# Reading a nanobody interface on an excisionase-family DNA-binding domain, swap by swap

## The target surface: one helix face and a patch of arginines

The target is the DNA-binding domain of an excisionase-family protein from Actinomycetes. The nanobody covers two neighboring features. One is a helical face with Val32, Glu33, Arg43, Thr44, Tyr47 and Ile50. The other is a strand-and-loop patch rich in positive charge: Arg59, Arg62, Arg64 and Arg65, with Leu63 among them and Arg27 nearby. Glu33 is the only acidic residue in this footprint.

Everything below, the structures as well as the verdicts, comes from computation; nothing here has been tested at the bench.

Target sequence: MTAPPLPVDPYRHEDHAVGSALTRPARLLLTVEEAADRLSVGRTTLYGLIGAGQITSVRIGRLRRLRLADIEAYAASLPTDIHEEG

Starting nanobody: DVQLVESGGGLVQPGGSLRLSCAYSGSDYGIDAYDWYRQAPGKERELVAGIERNYGPGADSTNYADSVKGRFTISRDSAKNTVYLQMNSLKPEDTAVYYCNAFDGWSEPGYEYWGQGTQVTVSS

Numbers run sequentially along each chain, so they won't match standard antibody numbering. In the starting model, binder Trp106 (CDR3) covers the helix, touching target Val32, Glu33, Ala36, Arg43 and Tyr47. Binder Tyr29 (CDR1) and Tyr55 (CDR2) also lean on Tyr47. Acidic side chains in all three loops pair with the target's arginines. Each mutant below is built on the running best and compared with it.

## The edges of CDR1 and CDR2

The first mutant is G30A+Y55R+F103L, and it is predicted to be strongly damaging, so the start remains the running best. Before the swaps, binder Tyr55 packs on target Tyr47 and Arg64, and binder Phe103 packs on Arg62. The mutant's placement can't be modelled reliably, so its new contacts are unknown. One likely contributor is Y55R, which brings positive charge toward Arg64.

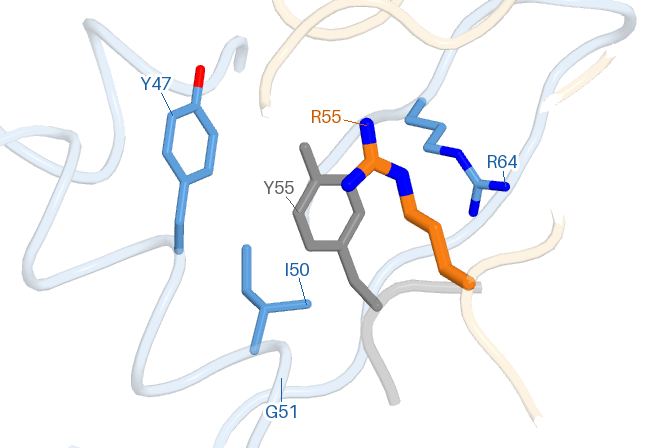
Close-up of Y55R, old side chain gray and new one orange, with target Tyr47, Ile50, Gly51 and Arg64 in blue. These views use one predicted model apiece and draw its polar contacts as dashes; the text goes by what most predictions agree on, which may be fewer bonds.

Next comes D32E+D35F+P57S, computed to be highly unfavorable and not kept. In the running best, binder Asp32 forms a salt bridge with target Arg64 and Asp35 forms one with Arg62, while Pro57 only grazes Gly51. Again no dependable pose emerges. D35F removes a negative charge that faces an arginine, which probably hurts, but the three swaps can't be separated.

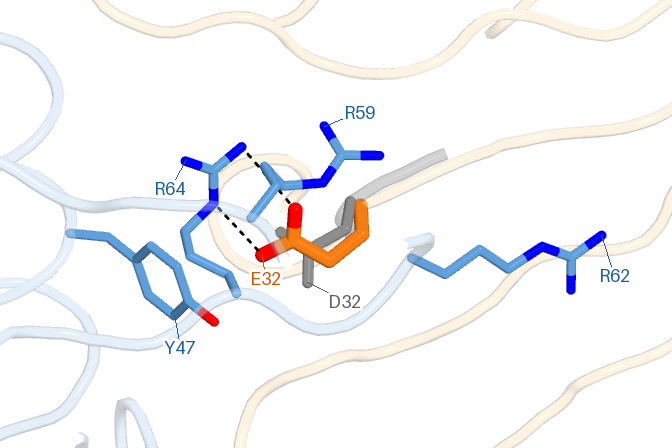
Close-up of D32E near target Tyr47, Arg59, Arg62 and Arg64.

## The tip of CDR3 and the loops beside it

Y29D+D32T+W106F is predicted to be tolerated, with no real change in binding, and the running best stays put. The nanobody shifts on the surface. Thr32 loses the salt bridge to target Arg64 but still packs on it, and Asp29 keeps only Tyr47. Phe106 now touches Val32, Tyr47, Ile50, Ser57 and Arg64. A plausible reading is that its hydrophobic ring, in new surroundings, offsets what the other swaps give up.

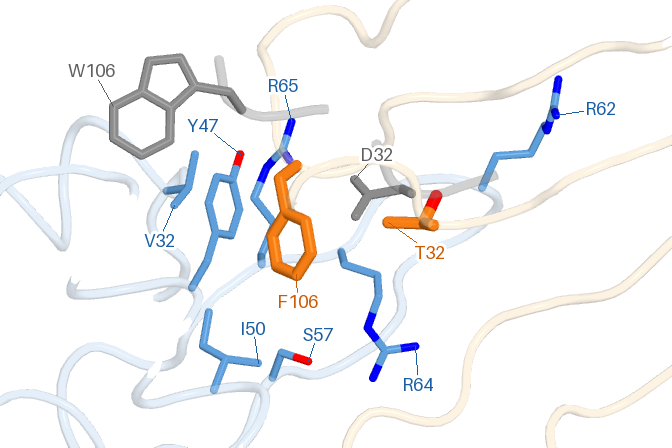
Close-up of W106F and D32T with target Val32, Tyr47, Ile50, Ser57, Arg62, Arg64 and Arg65.

With Y55F+S107A, the prediction is also close to neutral, and neither swap is carried forward. Phe55 loses the backbone hydrogen bond with target Gly51 yet packs on Tyr47, Ile50 and Arg64. Ala107 still rests against Glu33, as Ser107 did. Phenylalanine keeps the aromatic ring, which may be why so little changes.

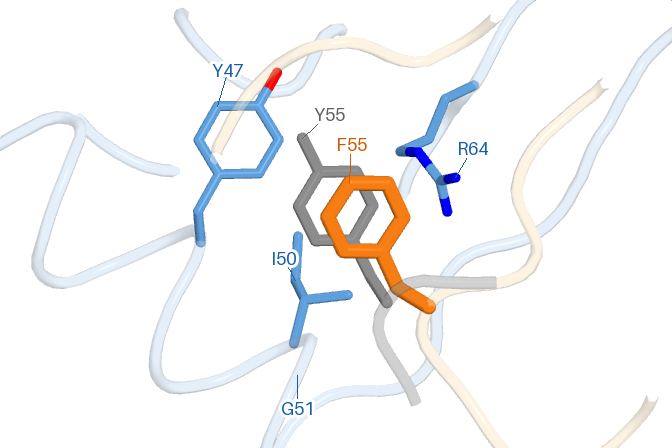
Close-up of Y55F with target Tyr47, Ile50, Gly51 and Arg64.

D32E+W106Y is predicted to boost binding, a plain gain, and both swaps enter the running best. Glu32 now forms salt bridges with target Arg59 and Arg64, where Asp32 paired only with Arg64. Tyr106 gives up Ala36 but keeps Val32, Glu33, Arg43, Tyr47 and the backbone pairing with Glu33. The longer acidic side chain probably helps by reaching both arginines, though W106Y could share the credit.

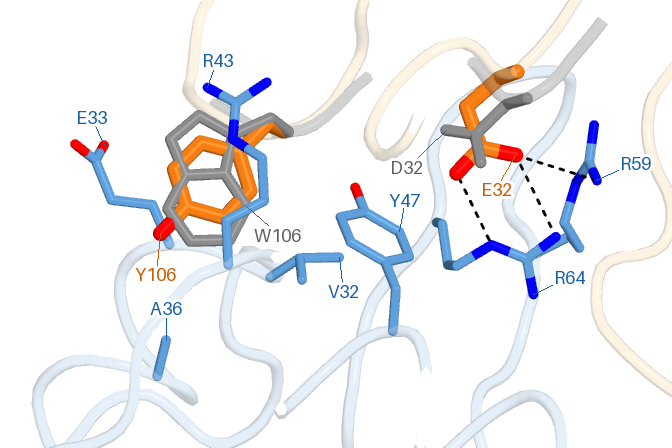
Close-up of W106Y and D32E with target Val32, Glu33, Ala36, Arg43, Tyr47, Arg59 and Arg64.

Y29F+Y106D brings a large predicted loss, so the running best is unchanged. Phe29 keeps its backbone hydrogen bond to target Arg43 and its packing on Thr44 and Tyr47. Asp106 is a bigger departure: it bonds to the backbone of Val32 and Glu33 and pairs with Arg43, but it no longer packs on Tyr47, and binder Asp104 loses its own link to Arg43. Placing an acid close to Glu33, where a ring had been, is the likelier problem.

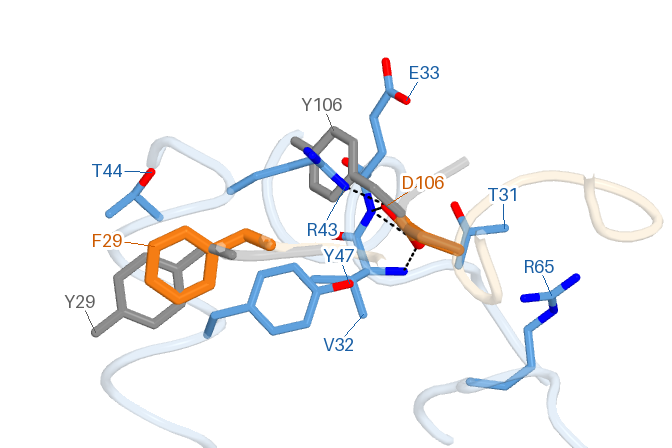
Close-up of Y106D and Y29F with target Thr31, Val32, Glu33, Arg43, Thr44, Tyr47 and Arg65.

E52L+G105D+Y106F is predicted to be advantageous, another plain gain, and all three swaps are carried forward. Leu52 trades salt bridges with target Arg59 and Arg62 for packing on Arg62. Asp105 pairs with Arg65, bonds to the backbone of Arg64 and packs on Leu63, while Phe106 keeps every contact Tyr106 had. Elsewhere, binder Glu112 picks up a salt bridge with Arg62. New negative charge beside the arginines is a reasonable explanation, but no mutant isolates G105D.

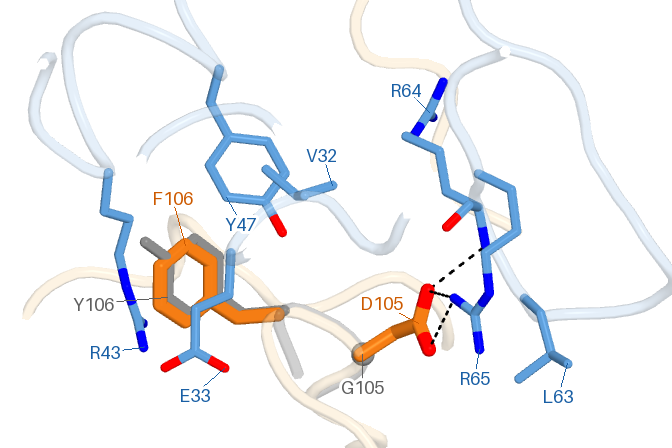
Close-up of Y106F and G105D with target Val32, Glu33, Arg43, Tyr47, Leu63, Arg64 and Arg65.

## The CDR2 loop and the contacts around it

G30T+R53P is computed to be highly unfavorable and is set aside. Pro53 still makes the backbone hydrogen bonds to target Arg59 and Arg64 that Arg53 made, and Thr30 gains packing on Tyr47. The losses lie elsewhere: binder Tyr29 drops its backbone bond to Arg43, Tyr55 leaves Tyr47, and Ser107 lets go of Glu33. Proline's rigidity or threonine's extra bulk may disturb the loops, but the contacts can't say which.

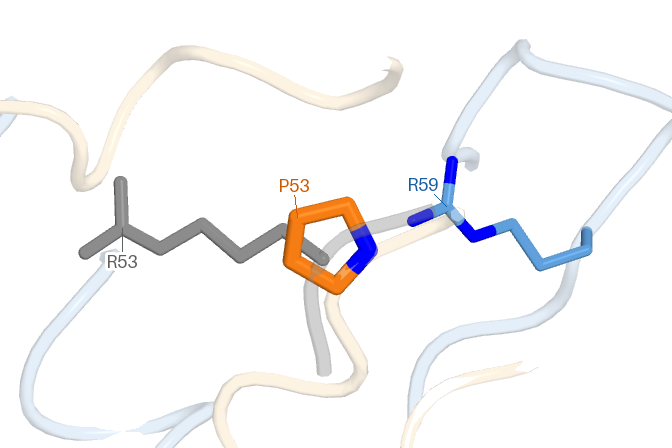
Close-up of R53P with target Arg59.

P57D+F106M is predicted to diminish binding greatly, so Pro57 and Phe106 stay. Asp57 grazes target Gly51 just as Pro57 did. Met106 holds on to Glu33 and Arg43 but loses Val32, Tyr47 and the backbone pairing with Glu33. Methionine is hydrophobic but not aromatic, and that may be what costs it the contact with Tyr47.

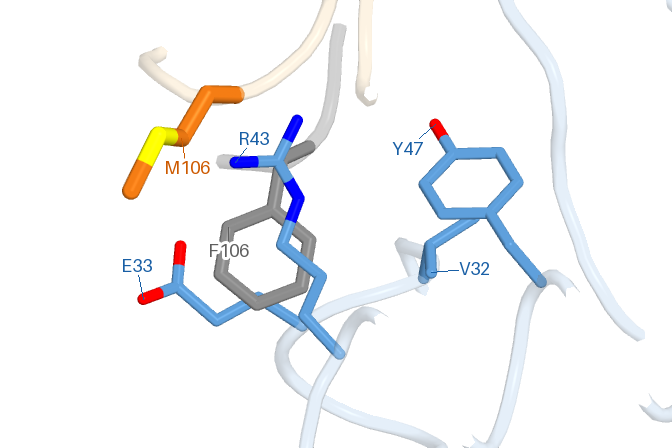
Close-up of F106M with target Val32, Glu33, Arg43 and Tyr47.

R53M+Y55Q+P57D also gives a large predicted loss and leaves the running best as it was. Met53 preserves both backbone bonds, to target Arg59 and Arg64. Gln55 loses Tyr47 and packs on Ile50 instead, while Asp57 makes no lasting contact. A polar, non-aromatic side chain at 55 is probably a poor stand-in for tyrosine, although P57D could contribute too.

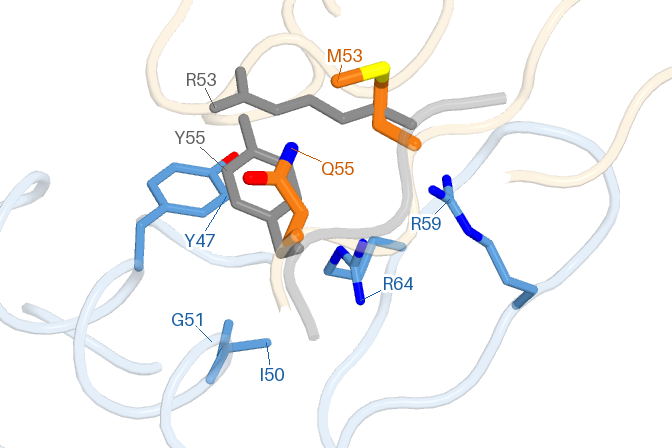
Close-up of Y55Q and R53M with target Tyr47, Ile50, Gly51, Arg59 and Arg64.

Y29S+R53W+N101S is predicted to be strongly damaging, and none of it is kept. Ser29 retains its backbone bond to target Arg43 and some packing on Tyr47, but loses its packing on Arg43 and Thr44. Trp53 keeps both backbone bonds, and Ser101 loses a light touch on Arg62. Serine is simply too small to cover what tyrosine covers, though that alone may not account for so large a drop.

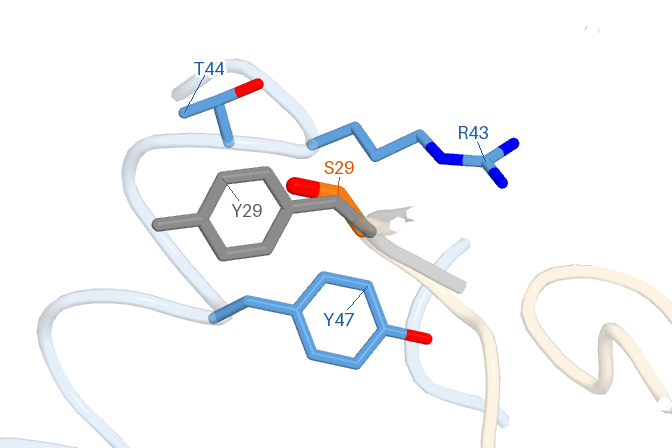
Close-up of Y29S with target Arg43, Thr44 and Tyr47.

## CDR3 between the helix and the arginines

For G30S+F103I, the computed effect is severely unfavorable, and the running best holds. Binder Phe103 had been packing on target Arg62 and Leu63, with Gly30 skimming Arg43 and Tyr47. The mutant has no trustworthy placement, so contacts can't explain the result. Isoleucine does lack the flat ring that phenylalanine lays against this patch, which may matter.

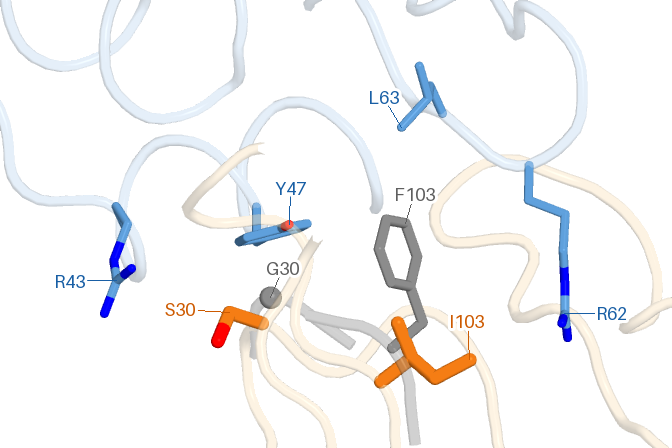
Close-up of F103I and G30S with target Arg43, Tyr47, Arg62 and Leu63.

Y29Q+F103Q+F106Q swaps three aromatics for glutamine, and a large loss is predicted, so all three aromatics remain. Gln29 keeps only target Tyr47. Gln103 merely brushes Arg62, and Gln106 does little more with Glu33 and Arg43. Binder Glu112 also loses its salt bridge with Arg62. Polar side chains probably can't replace the hydrophobic cover, but the share of each position is unknown.

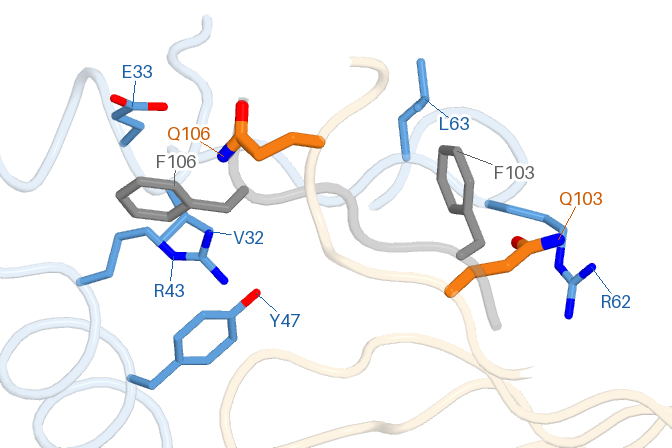
Close-up of F106Q and F103Q with target Val32, Glu33, Arg43, Tyr47, Arg62 and Leu63.

F106D+E108H+E112Y is predicted to be highly damaging, and the running best keeps its residues. Asp106 pairs with target Arg43 but loses Val32 and Glu33, and binder Asp104 gives up its own pairing with Arg43. His108 no longer reaches Arg27, and Tyr112 only grazes Arg62, where two glutamates had made salt bridges. Removing acids that face arginines likely adds to the loss of the ring at 106.

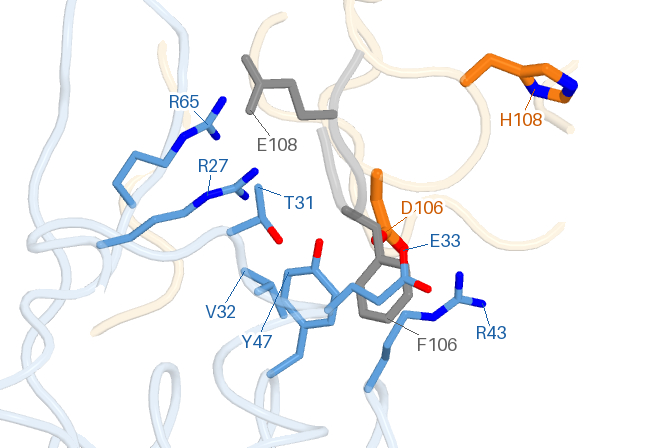
Close-up of F106D and E108H with target Arg27, Thr31, Val32, Glu33, Arg43, Tyr47 and Arg65.

Y29D+L52E is predicted to be damaging, a plain loss rather than a large one, and it isn't adopted. Asp29 keeps the backbone bond to target Arg43 and packing on Arg43 and Tyr47, but loses Thr44. Glu52 regains salt bridges with Arg59 and Arg62, while binder Glu112 loses its link to Arg62. The two acids may be competing for the same arginine, so the added charge brings little net benefit.

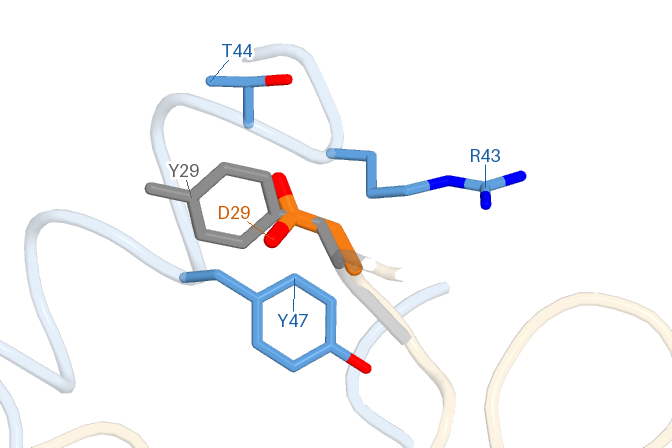
Close-up of Y29D with target Arg43, Thr44 and Tyr47.

## CDR1 and CDR2 over the arginine patch

E32W+Y55F+P57L is computed to be strongly unfavorable, leaving the running best intact. Binder Glu32 had bridged target Arg59 and Arg64, and Tyr55 had packed on Tyr47. No credible pose is available for the mutant. Tryptophan carries no charge to pair with those arginines, which is a likely part of the trouble.

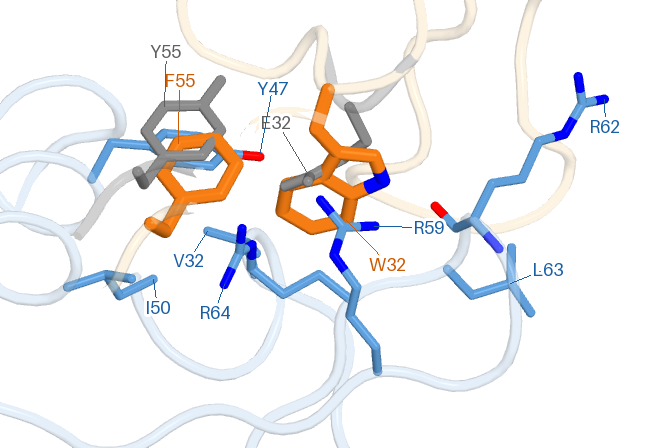
Close-up of E32W and Y55F, laid onto the earlier design's pose, with target Val32, Tyr47, Ile50, Arg59, Arg62, Leu63 and Arg64.

E32K+L52S brings another large predicted loss, and Glu32 and Leu52 stay. The model can't place this mutant with any certainty either. Lysine would set a positive charge where Glu32 had paired with target Arg59 and Arg64, so repulsion is a natural suspect. Ser52 also offers less surface than Leu52 for packing on Arg62.

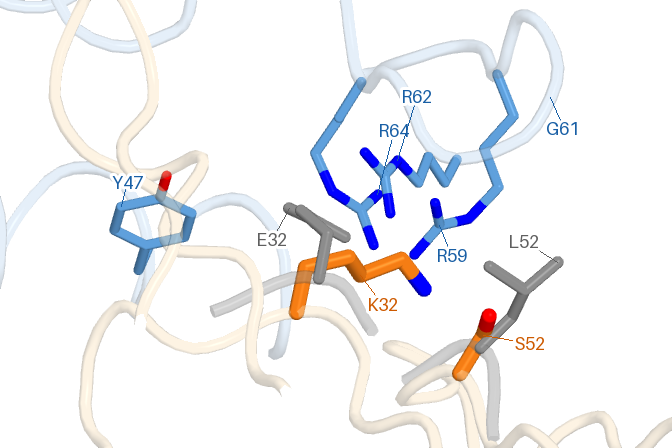
Close-up of E32K and L52S, laid onto the earlier design's pose, with target Tyr47, Arg59, Gly61, Arg62 and Arg64.

G30L+N101M+D105I is predicted to diminish binding severely, and nothing is carried forward. Asp105 had paired with target Arg65, bonded to the backbone of Arg64 and packed on Leu63. The mutant's own contacts are unresolved. Isoleucine can't supply the lost charge, though a bulky Leu30 in place of glycine may be just as much to blame.

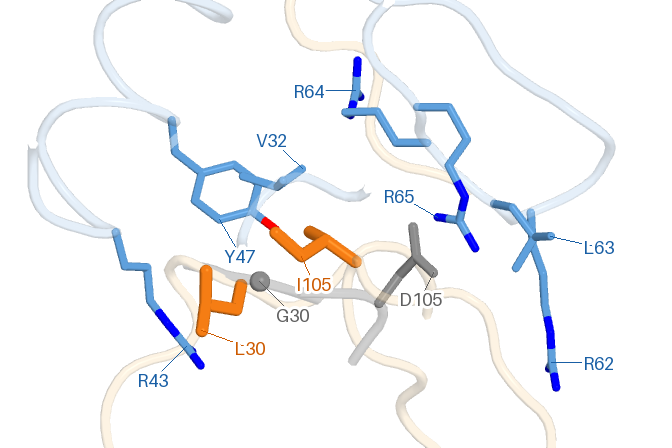
Close-up of D105I and G30L, laid onto the earlier design's pose, with target Val32, Arg43, Tyr47, Arg62, Leu63, Arg64 and Arg65.

L52Y+Y55S+G56A is predicted to be strongly damaging, so the running best stands. Binder Leu52 had packed on target Arg62, Tyr55 on Tyr47, and Gly56 had just skimmed Gly51. The mutant settles into no reliable position. Serine at 55 is too small to replace the tyrosine ring, which probably counts against it, but the other two swaps can't be excluded.

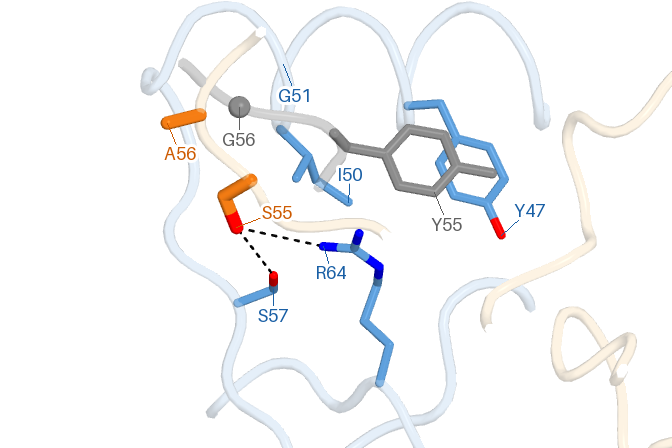
Close-up of Y55S and G56A with target Tyr47, Ile50, Gly51, Ser57 and Arg64.

The overall best is therefore the E52L+G105D+Y106F mutant, which also carries D32E from earlier. Relative to the start it reads D32E+E52L+G105D+W106F, and the predicted gain over the start is large.

Final nanobody: DVQLVESGGGLVQPGGSLRLSCAYSGSDYGIEAYDWYRQAPGKERELVAGILRNYGPGADSTNYADSVKGRFTISRDSAKNTVYLQMNSLKPEDTAVYYCNAFDDFSEPGYEYWGQGTQVTVSS

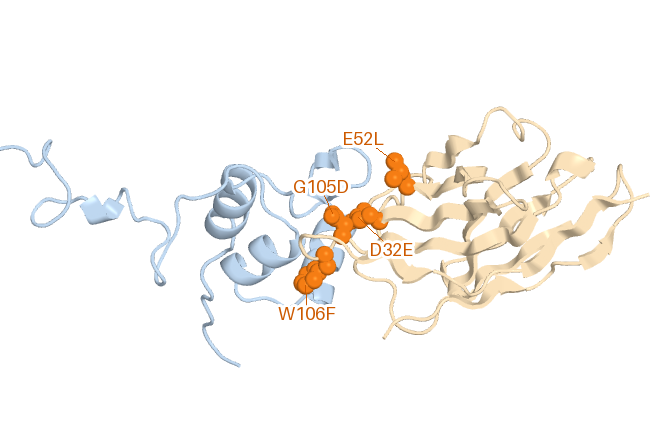
The whole final complex, target pale blue and binder pale orange, with the side chains that differ from the start shown as orange spheres.

## What this target wants from a binder

The predictions favor an aromatic side chain at binder position 106, against target Val32, Glu33, Arg43 and Tyr47. Trp, Tyr and Phe all appear in mutants that hold up or improve, whereas Asp, Met and Gln appear only in large losses. Tyr29 and Tyr55 support the same helix. Phe at 55 is tolerated in one combination but not in another, and the polar or charged replacements there all come with large losses. Position 29 is less clear, since Asp is tolerated in one shifted pose and costly in another mutant. Phe103 looks worth keeping over Arg62 and Leu63, as Leu, Ile and Gln all sit in failing combinations.

Around the arginines, the predictions favor well-placed acids: Glu32 for Arg59 and Arg64, Asp105 for Arg65, Asp104 for Arg43, Glu108 for Arg27 and Glu112 for Arg62. Placement matters more than number, because Leu52 belongs to the best design while restoring Glu52 alongside Y29D is predicted to be worse. Lysine at 32 is best avoided, and so is an acid at 106, near Glu33.

Gly30, Arg53 and Pro57 are best left alone. Every swap tried at them falls in a strongly damaging mutant, though always with partners, so their individual effects remain open. Arg53 is instructive: its replacements keep the same backbone bonds wherever a pose is available, so those contacts alone don't secure a good prediction.